# Fitting a minibinder to a helical surface of aldoketomutase

How does a binder grip a surface where small alanines sit among charged side chains? Alanine offers only a methyl group to pack against, while a carboxylate is costly to cover unless something replaces the water around it. A helical site on a bacterial aldoketomutase poses this problem to a 94-residue minibinder. Every structure and binding outcome here is computed rather than measured.

Target sequence: MANTLGQYCITVTDLERSVAFYRDVLGLLDLQRISIPGAEEAILGAADSDGRIQLAQRDDVPGPIDHGNALWKFYLYCDDVQAVYDAALAAGATSDMAPTPLEGWPVIAAFIRDPDGYSIEMLQRLQG

Starting binder: QRPTPADRAALRQLAEALETFARNAGRHGVSAEEFARILNYVARYGSPAYRRHAEARARIQRRATRIYRANGGGVMASMSPAERRRYRRQLQQQ

A model of the two together, with the target as the first chain:
């Protein structure tokens, strides 16, 4: 029997702002909206992969987000990390690391913070 | 309403970030639709200074769009793969 890993859900302070960021700046699709008691949610991802992020605006967490120390980062695989990074900065994201080729690895990596301060590692594989 | 000194500084910072994005977006073949989505995001969720000052916003958007086009924006969508590779090489040499 093989199980599959589902989406991770993060708390956001403004659902439509976060959906617009992940969709319009980071290039994901807005796949599903969910309304439950106490939360409005969206699921985003790519059409041709199983990866999903779920965004939840919770009534009991108006903000700002307390990130604690456990959740370190999420990953975004990019065809062109420089273009996405520049879009993110233009959109107001902060940078923790500009796109940098990693020594010994066939990748370019960058780190940004999303509108609520979640860390995103962006990776471009150099295999063309 | 005239921008305050703080608003002018915020507008300059945003303008510089959008110009950097526009150059790279053009060179890297970001579609005109993707480029427009980012401009729309910034107009709606960007700094309060950008939202307050419509004339400055229009100038910044026009300049970013000119830079995008000057660096190949929108042009590569109609090119073959071979043409895109040749065009990108020409832009990098300039």
């Amino acid at each position: 029997m093989a199980n599959t890993l589902g989406q991770y859900c993060i708390t956001v302070t403004d659902l439509e702002r976060s959906v617009a960021f992940y969709r319009d700046v980071l290039g994901l699709l807005d796949l599903q909206r969910i309304s439950i008691p106490g939360a409005e949610e969206a699921i985003l991802g790519a059409a041709d992969s199983d990866g999903r992020i779920q965004l939840a605006q919770r009534d009991d967490v108006p903000g700002p987000i307390d990130h604690g120390n456990a959740l370190w980062k999420f990953y975004l695989y990019c065809d062109d990390v420089q273009a996405v990074y520049d879009a993110a900065l233009a959109a107001g994201a902060t940078s923790d690391m500009a796109p940098t080729p990693l020594e010994g690895w066939p990748v370019i990596a960058a780190f940004i913070r999303d509108p609520d301060g979640y860390s995103i590692e962006m990776l471009q594989r150099l295999q063309g | 309403q005239r921008p305050t000194p703080a608003d002018r500084a915020a507008l300059r910072q945003l303008a510089e970030a959008l110009e950097t994005f526009a150059r790279n977006a053009g060179r890297h073949g970001v579609s005109a639709e993707e480029f427009a989505r980012i401009l729309n995001y910034v107009a709606r969720y960007g700094s309060p200074a950008y939202r307050r000052h419509a004339e400055a916003r229009a100038r910044i958007q026009r300049r970013a769009t000119r830079i995008y086009r000057a660096n190949g924006g929108g042009v590569m969508a109609s090119m073959s793969p071979a043409e895109r590779r040749r065009y990108r090489r020409q832009l990098q040499q300039q």

Each mutant is made from, and compared with, the working design, meaning the best design so far. All edits are to the binder.

## I38F

Is I38F expected to improve, impair or maintain binding? It likely impairs it. I38, on the binder's second helix, rests against target A87, and with phenylalanine there the binder has no reliable placement. The ring may be too bulky for a spot so near the target helix. Isoleucine stays.

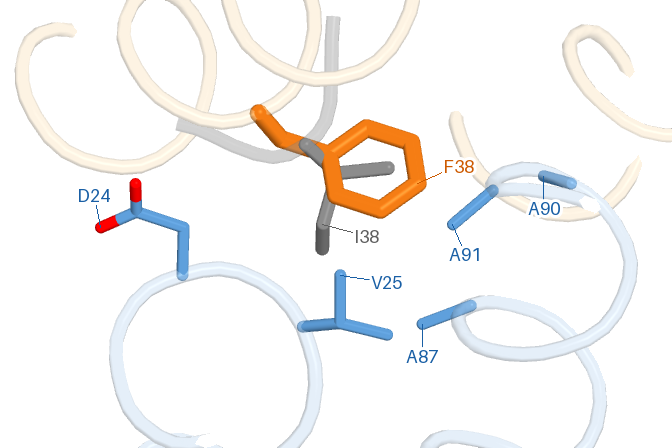
I38F near target V25, A87 and A91, with the old side chain gray, the new one orange and target residues blue. Dashes in these pictures mark polar contacts in a single prediction; some don't hold up in repeat predictions, and the text doesn't count them.

## N24V

Does predicted binding get better or worse with N24V? Worse, most likely. N24, on the binder's first helix, lies against target D86 and hydrogen-bonds to it. Valine's side chain cannot donate that bond, which may be why no convincing complex emerges. Asparagine is kept.

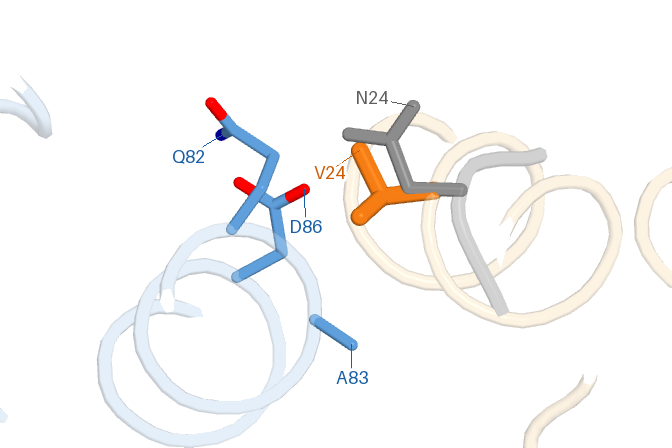
N24V laid onto the earlier design's pose, beside target Q82, A83 and D86.

## E34Q

Where does E34Q land relative to the working design? Above it, in the prediction. E34, on the binder's second helix, has no lasting contact with the target, whereas glutamine hydrogen-bonds to the backbone of target D24. The amide supplies a donor that glutamate lacks and removes a negative charge near an aspartate, and both plausibly help. E34Q is carried forward.

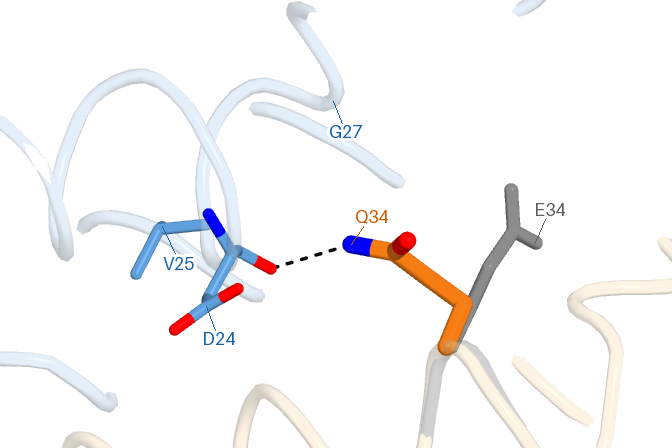
E34Q with target D24, V25 and G27.

## Y41M

Would you class Y41M as affinity-enhancing, affinity-reducing or neutral? It is predicted to reduce affinity. From the binder's second helix, Y41 bridges two target helices, touching A20, F21 and V25 on one and A91 on the other. Methionine leaves the binding mode uncertain, perhaps because a thin, flexible chain cannot fill in for a broad ring. Tyrosine remains.

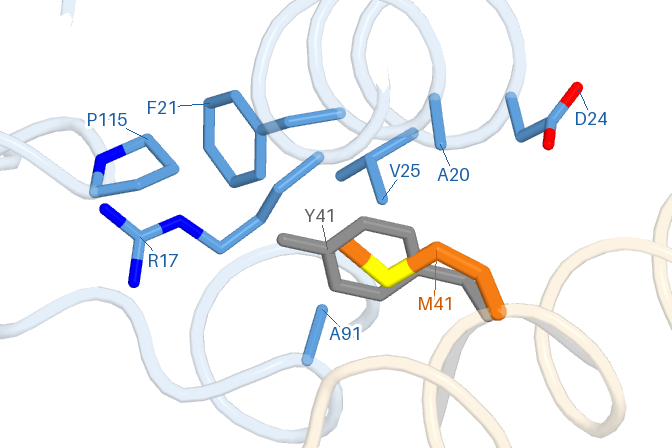
Y41M among target residues including A20, F21, V25 and A91.

## A17L

Does A17L help, hurt or make no difference? It helps modelled binding. Alanine at this first-helix position reaches only target A90, while leucine touches both A90 and L89. The longer side chain probably shields more nonpolar surface from water. A17L joins the working design.

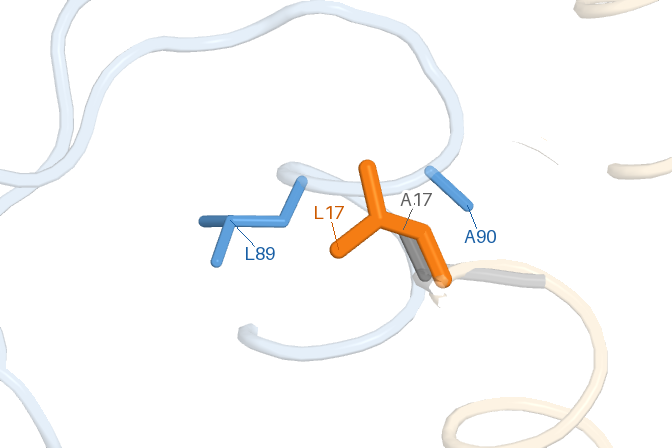
A17L beside target L89 and A90.

## F21K

True or false: F21K weakens predicted binding. True, and by a wide margin. The binder's F21, on its first helix, lies across target D86 and A87. Lysine might seem a natural partner for the aspartate, yet the mutant finds no dependable fit. A long, charged side chain may be hard to accommodate where the helices meet. The edit is dropped.

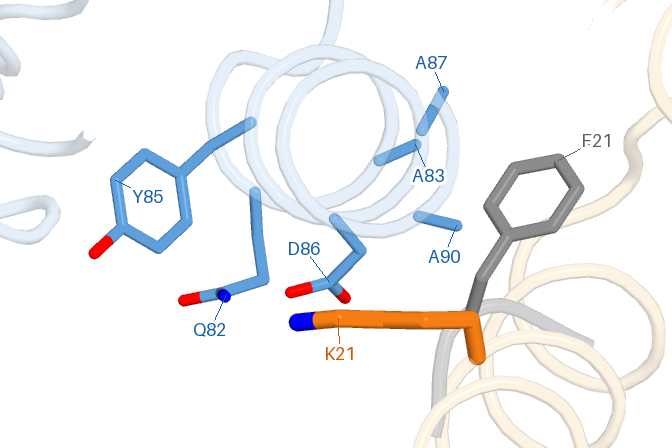
F21K laid onto the earlier design's pose, near target A83, D86, A87 and A90.

## T20H

Should T20H improve, impair or maintain binding? It likely impairs it severely. T20, on the binder's first helix, only grazes target D86, and the histidine mutant cannot be placed with confidence. So faint a contact does not explain so large a loss. Threonine stays.

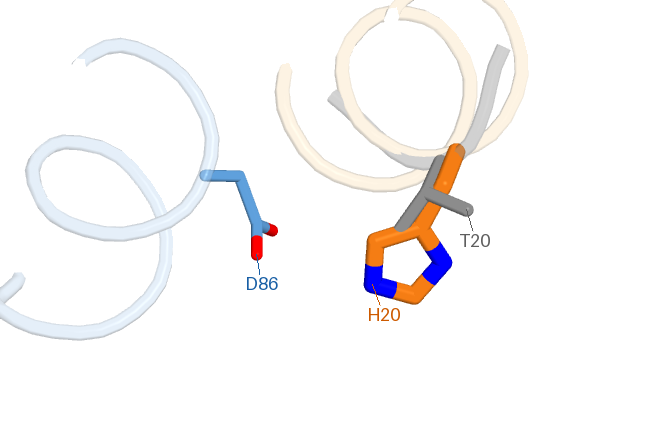
T20H laid onto the earlier design's pose, next to target D86.

## R37Y

Is binding expected to get better or worse with R37Y? Much worse, most likely. R37, on the binder's second helix, leans on target D24, and tyrosine yields no well-defined complex. A flexible, positive side chain presumably suits this acidic neighbor better than a rigid, neutral ring. Arginine is retained.

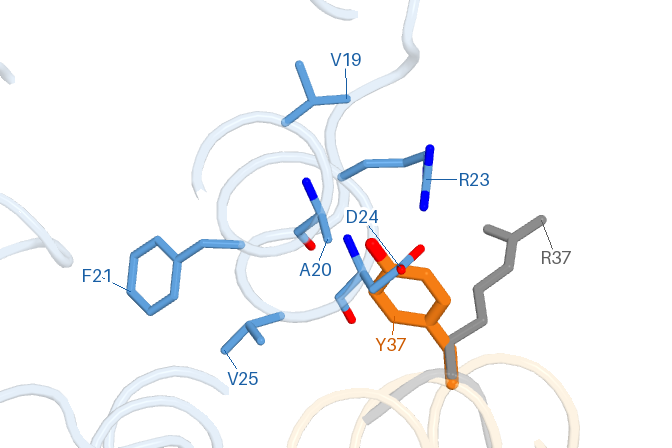
R37Y laid onto the earlier design's pose, near target A20, R23 and D24.

## F21R/N24T

Where does F21R/N24T fall against the working design? Far below it, by prediction. On the binder's first helix, F21 covers target D86 and A87, and N24 hydrogen-bonds to D86. The mutant has no trustworthy bound arrangement. Arginine may fit poorly between the helices, and threonine may not reach the aspartate, but their effects cannot be separated. Neither edit is kept.

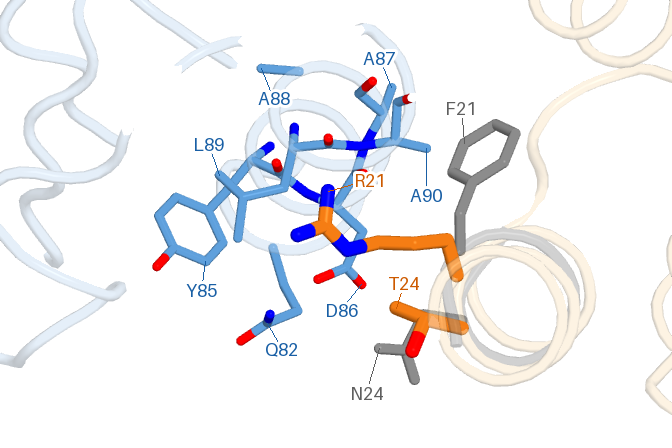
F21R/N24T laid onto the earlier design's pose, near target Q82, D86, A87 and A90.

## I38V

Is I38V affinity-enhancing, affinity-reducing or neutral? It is computed to be strongly enhancing. Both side chains meet target A87 from the binder's second helix, so the contacts alone do not explain the gain. Valine keeps isoleucine's branching with one carbon fewer and may let the helices settle together more easily, a reading that also fits the loss with phenylalanine. I38V is carried forward.

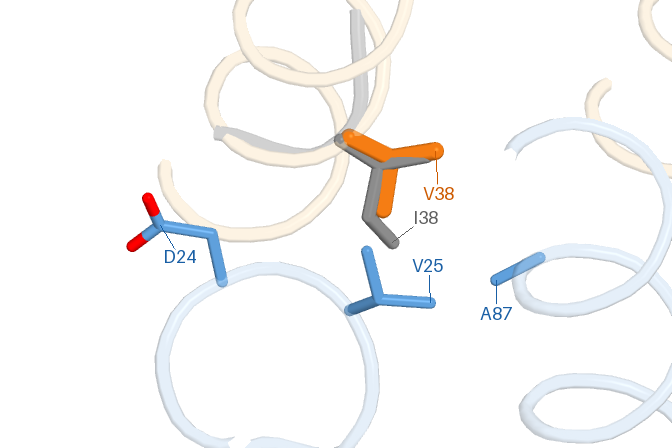
I38V with target D24, V25 and A87.

## F21W

How would you rate F21W: helpful, harmful or neutral? Very harmful to predicted binding. Tryptophan touches target D86 and A87 from the first helix, just as phenylalanine does. Elsewhere, binder R37 gains a salt bridge to target D24 but also approaches the positive charge of target R23. The larger ring may shift the binder unfavorably, though the contacts do not settle the cause. The working design is unchanged.

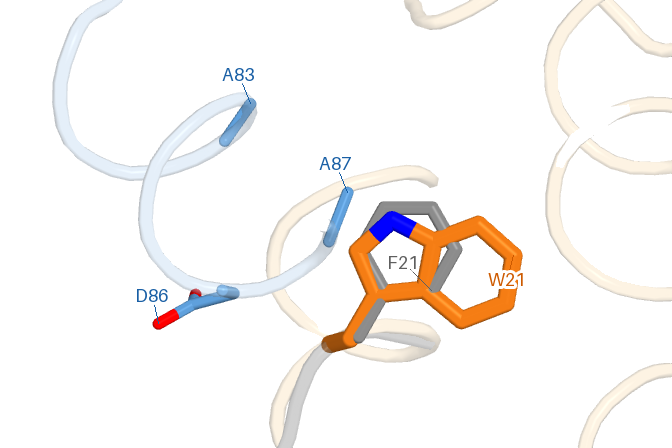
F21W beside target A83, D86 and A87.

## L14Q/F21A

True or false: L14Q/F21A makes a weaker binder. False, it is predicted to make a stronger one. Both edits lie on the binder's first helix. L14 rests on target A90, whereas glutamine hydrogen-bonds to that residue's backbone. Alanine at position 21 keeps contact with target D86 but gives up A87, and binder T20 now sits against D86.

The new hydrogen bond, a closer approach without the ring, or both could account for the gain, since neither edit is tested alone. Both enter the working design.

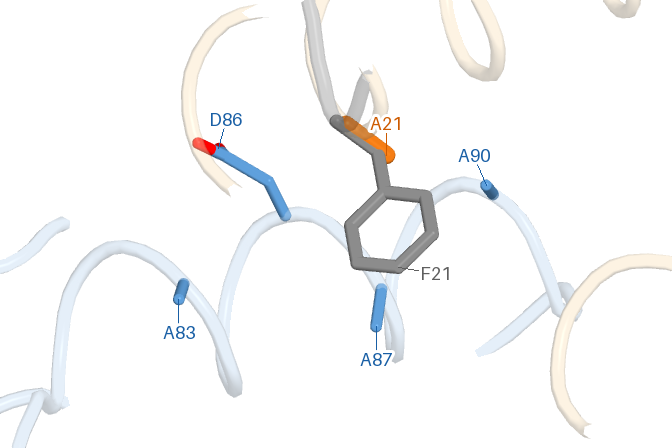
The F21A edit with target A83, D86, A87 and A90.

## Y45D

Would you estimate that Y45D improves, impairs or maintains binding? It likely impairs it. Y45, on the binder's second helix, lies against target R17 and A20. Aspartate holds no stable contact, despite the arginine nearby. Binder R44 gains a salt bridge to target D24 while nearing the like charge of target R23, an exchange that apparently fails to repay the lost ring packing. Tyrosine stays.

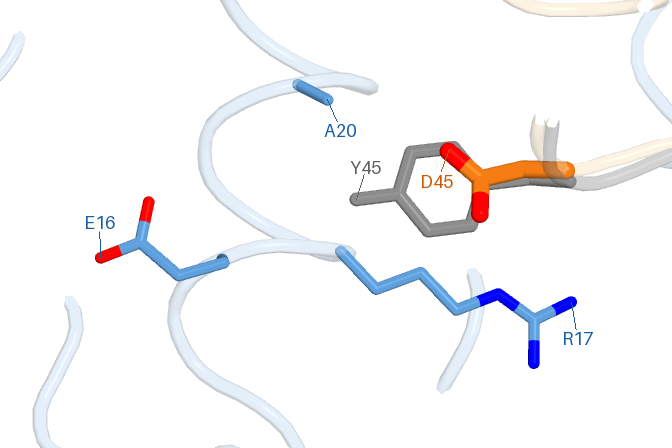
Y45D beside target E16, R17 and A20.

## R37N/Y41G

Does modelled binding get better or worse with R37N/Y41G? Far worse, most likely. On the binder's second helix, R37 meets target D24, and Y41 spans target A20, F21, V25 and A91. With both replaced, no clear docking remains. Glycine removes the ring and tends to destabilize helices, while asparagine loses arginine's reach and charge, so either could contribute. Both edits are discarded.

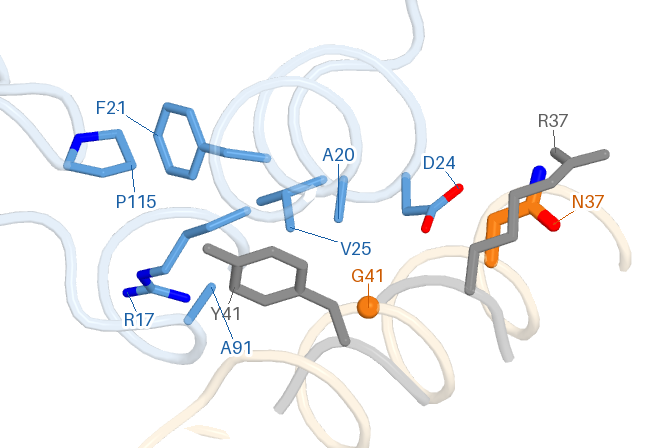
R37N/Y41G near target A20, F21, D24, V25 and A91.

## A21L/N24L

Where does A21L/N24L stand relative to the working design? It is predicted far below it. Binder A21 and N24 both touch target D86 from the first helix, and N24 adds a hydrogen bond. With two leucines, the binder's position is unresolved. They may crowd the carboxylate while offering it no polar partner, although neither can be blamed individually. The pair is not kept.

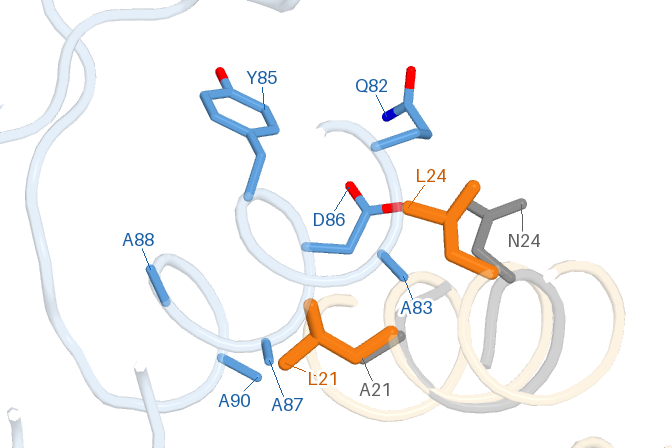
A21L/N24L laid onto the earlier design's pose, near target Q82, A83, D86 and A87.

## Q34R

Does Q34R count as affinity-enhancing, affinity-reducing or neutral? It is expected to reduce affinity sharply. Q34, on the binder's second helix, hydrogen-bonds to the backbone of target D24, and arginine gives no credible complex. As glutamine outranks both glutamate and arginine, this spot seems to prefer a neutral amide to either charge. Glutamine remains.

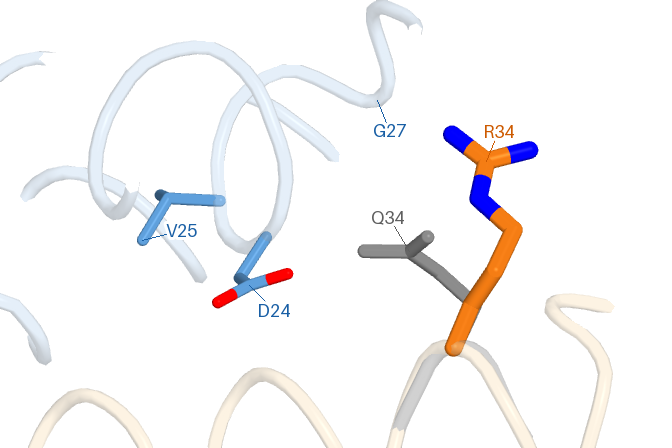
Q34R laid onto the earlier design's pose, beside target D24, V25 and G27.

## L14Q/A17L/F21A/E34Q/I38V

The best design overall carries these five edits. It ranks far above the start in predicted binding, and its interface is modelled with confidence.

Final binder: QRPTPADRAALRQQAELLETAARNAGRHGVSAEQFARVLNYVARYGSPAYRRHAEARARIQRRATRIYRANGGGVMASMSPAERRRYRRQLQQQ

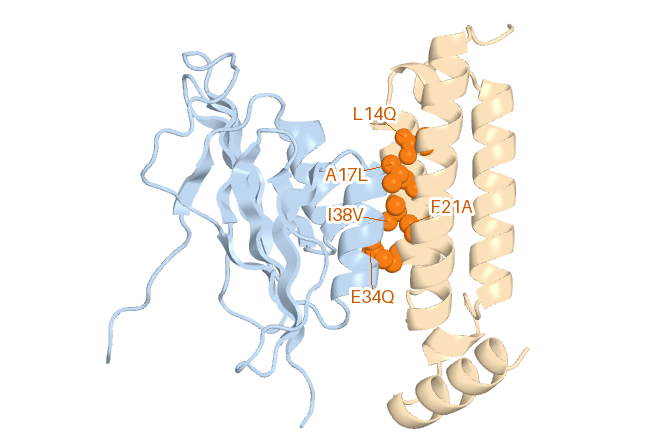
The whole final complex, with the target pale blue, the binder pale orange and side chains that differ from the start as orange spheres.

## What this target wants from a binder

On the binder's first helix, the predictions favor nonpolar packing beside hydrogen-bond donors. Binder L17 covers target L89 and A90, and binder N24 bonds to target D86. Glutamine at 14 and alanine at 21 are favored as a pair, with threonine retained at 20. Binder L18 also touches target A90, and binder H28 bonds to target D80, though neither is varied.

On the second helix, they favor a neutral amide at 34 for the backbone of target D24, arginine at 37 beside that same residue, and a compact valine at 38 against target A87. Tyrosines suit positions 41 and 45, the first spanning the target's nonpolar patch and the second covering target R17 and A20. Binder V42, also unvaried, meets target A91.

The predictions argue against rings at binder positions 20, 37 and 38, tryptophan or a long positive side chain at 21, a charge at 34, and losing the amide at 24 or either tyrosine. An opposite charge nearby is not enough to justify an edit: the favored side chains appear to be those that fit the available space and give polar groups a partner.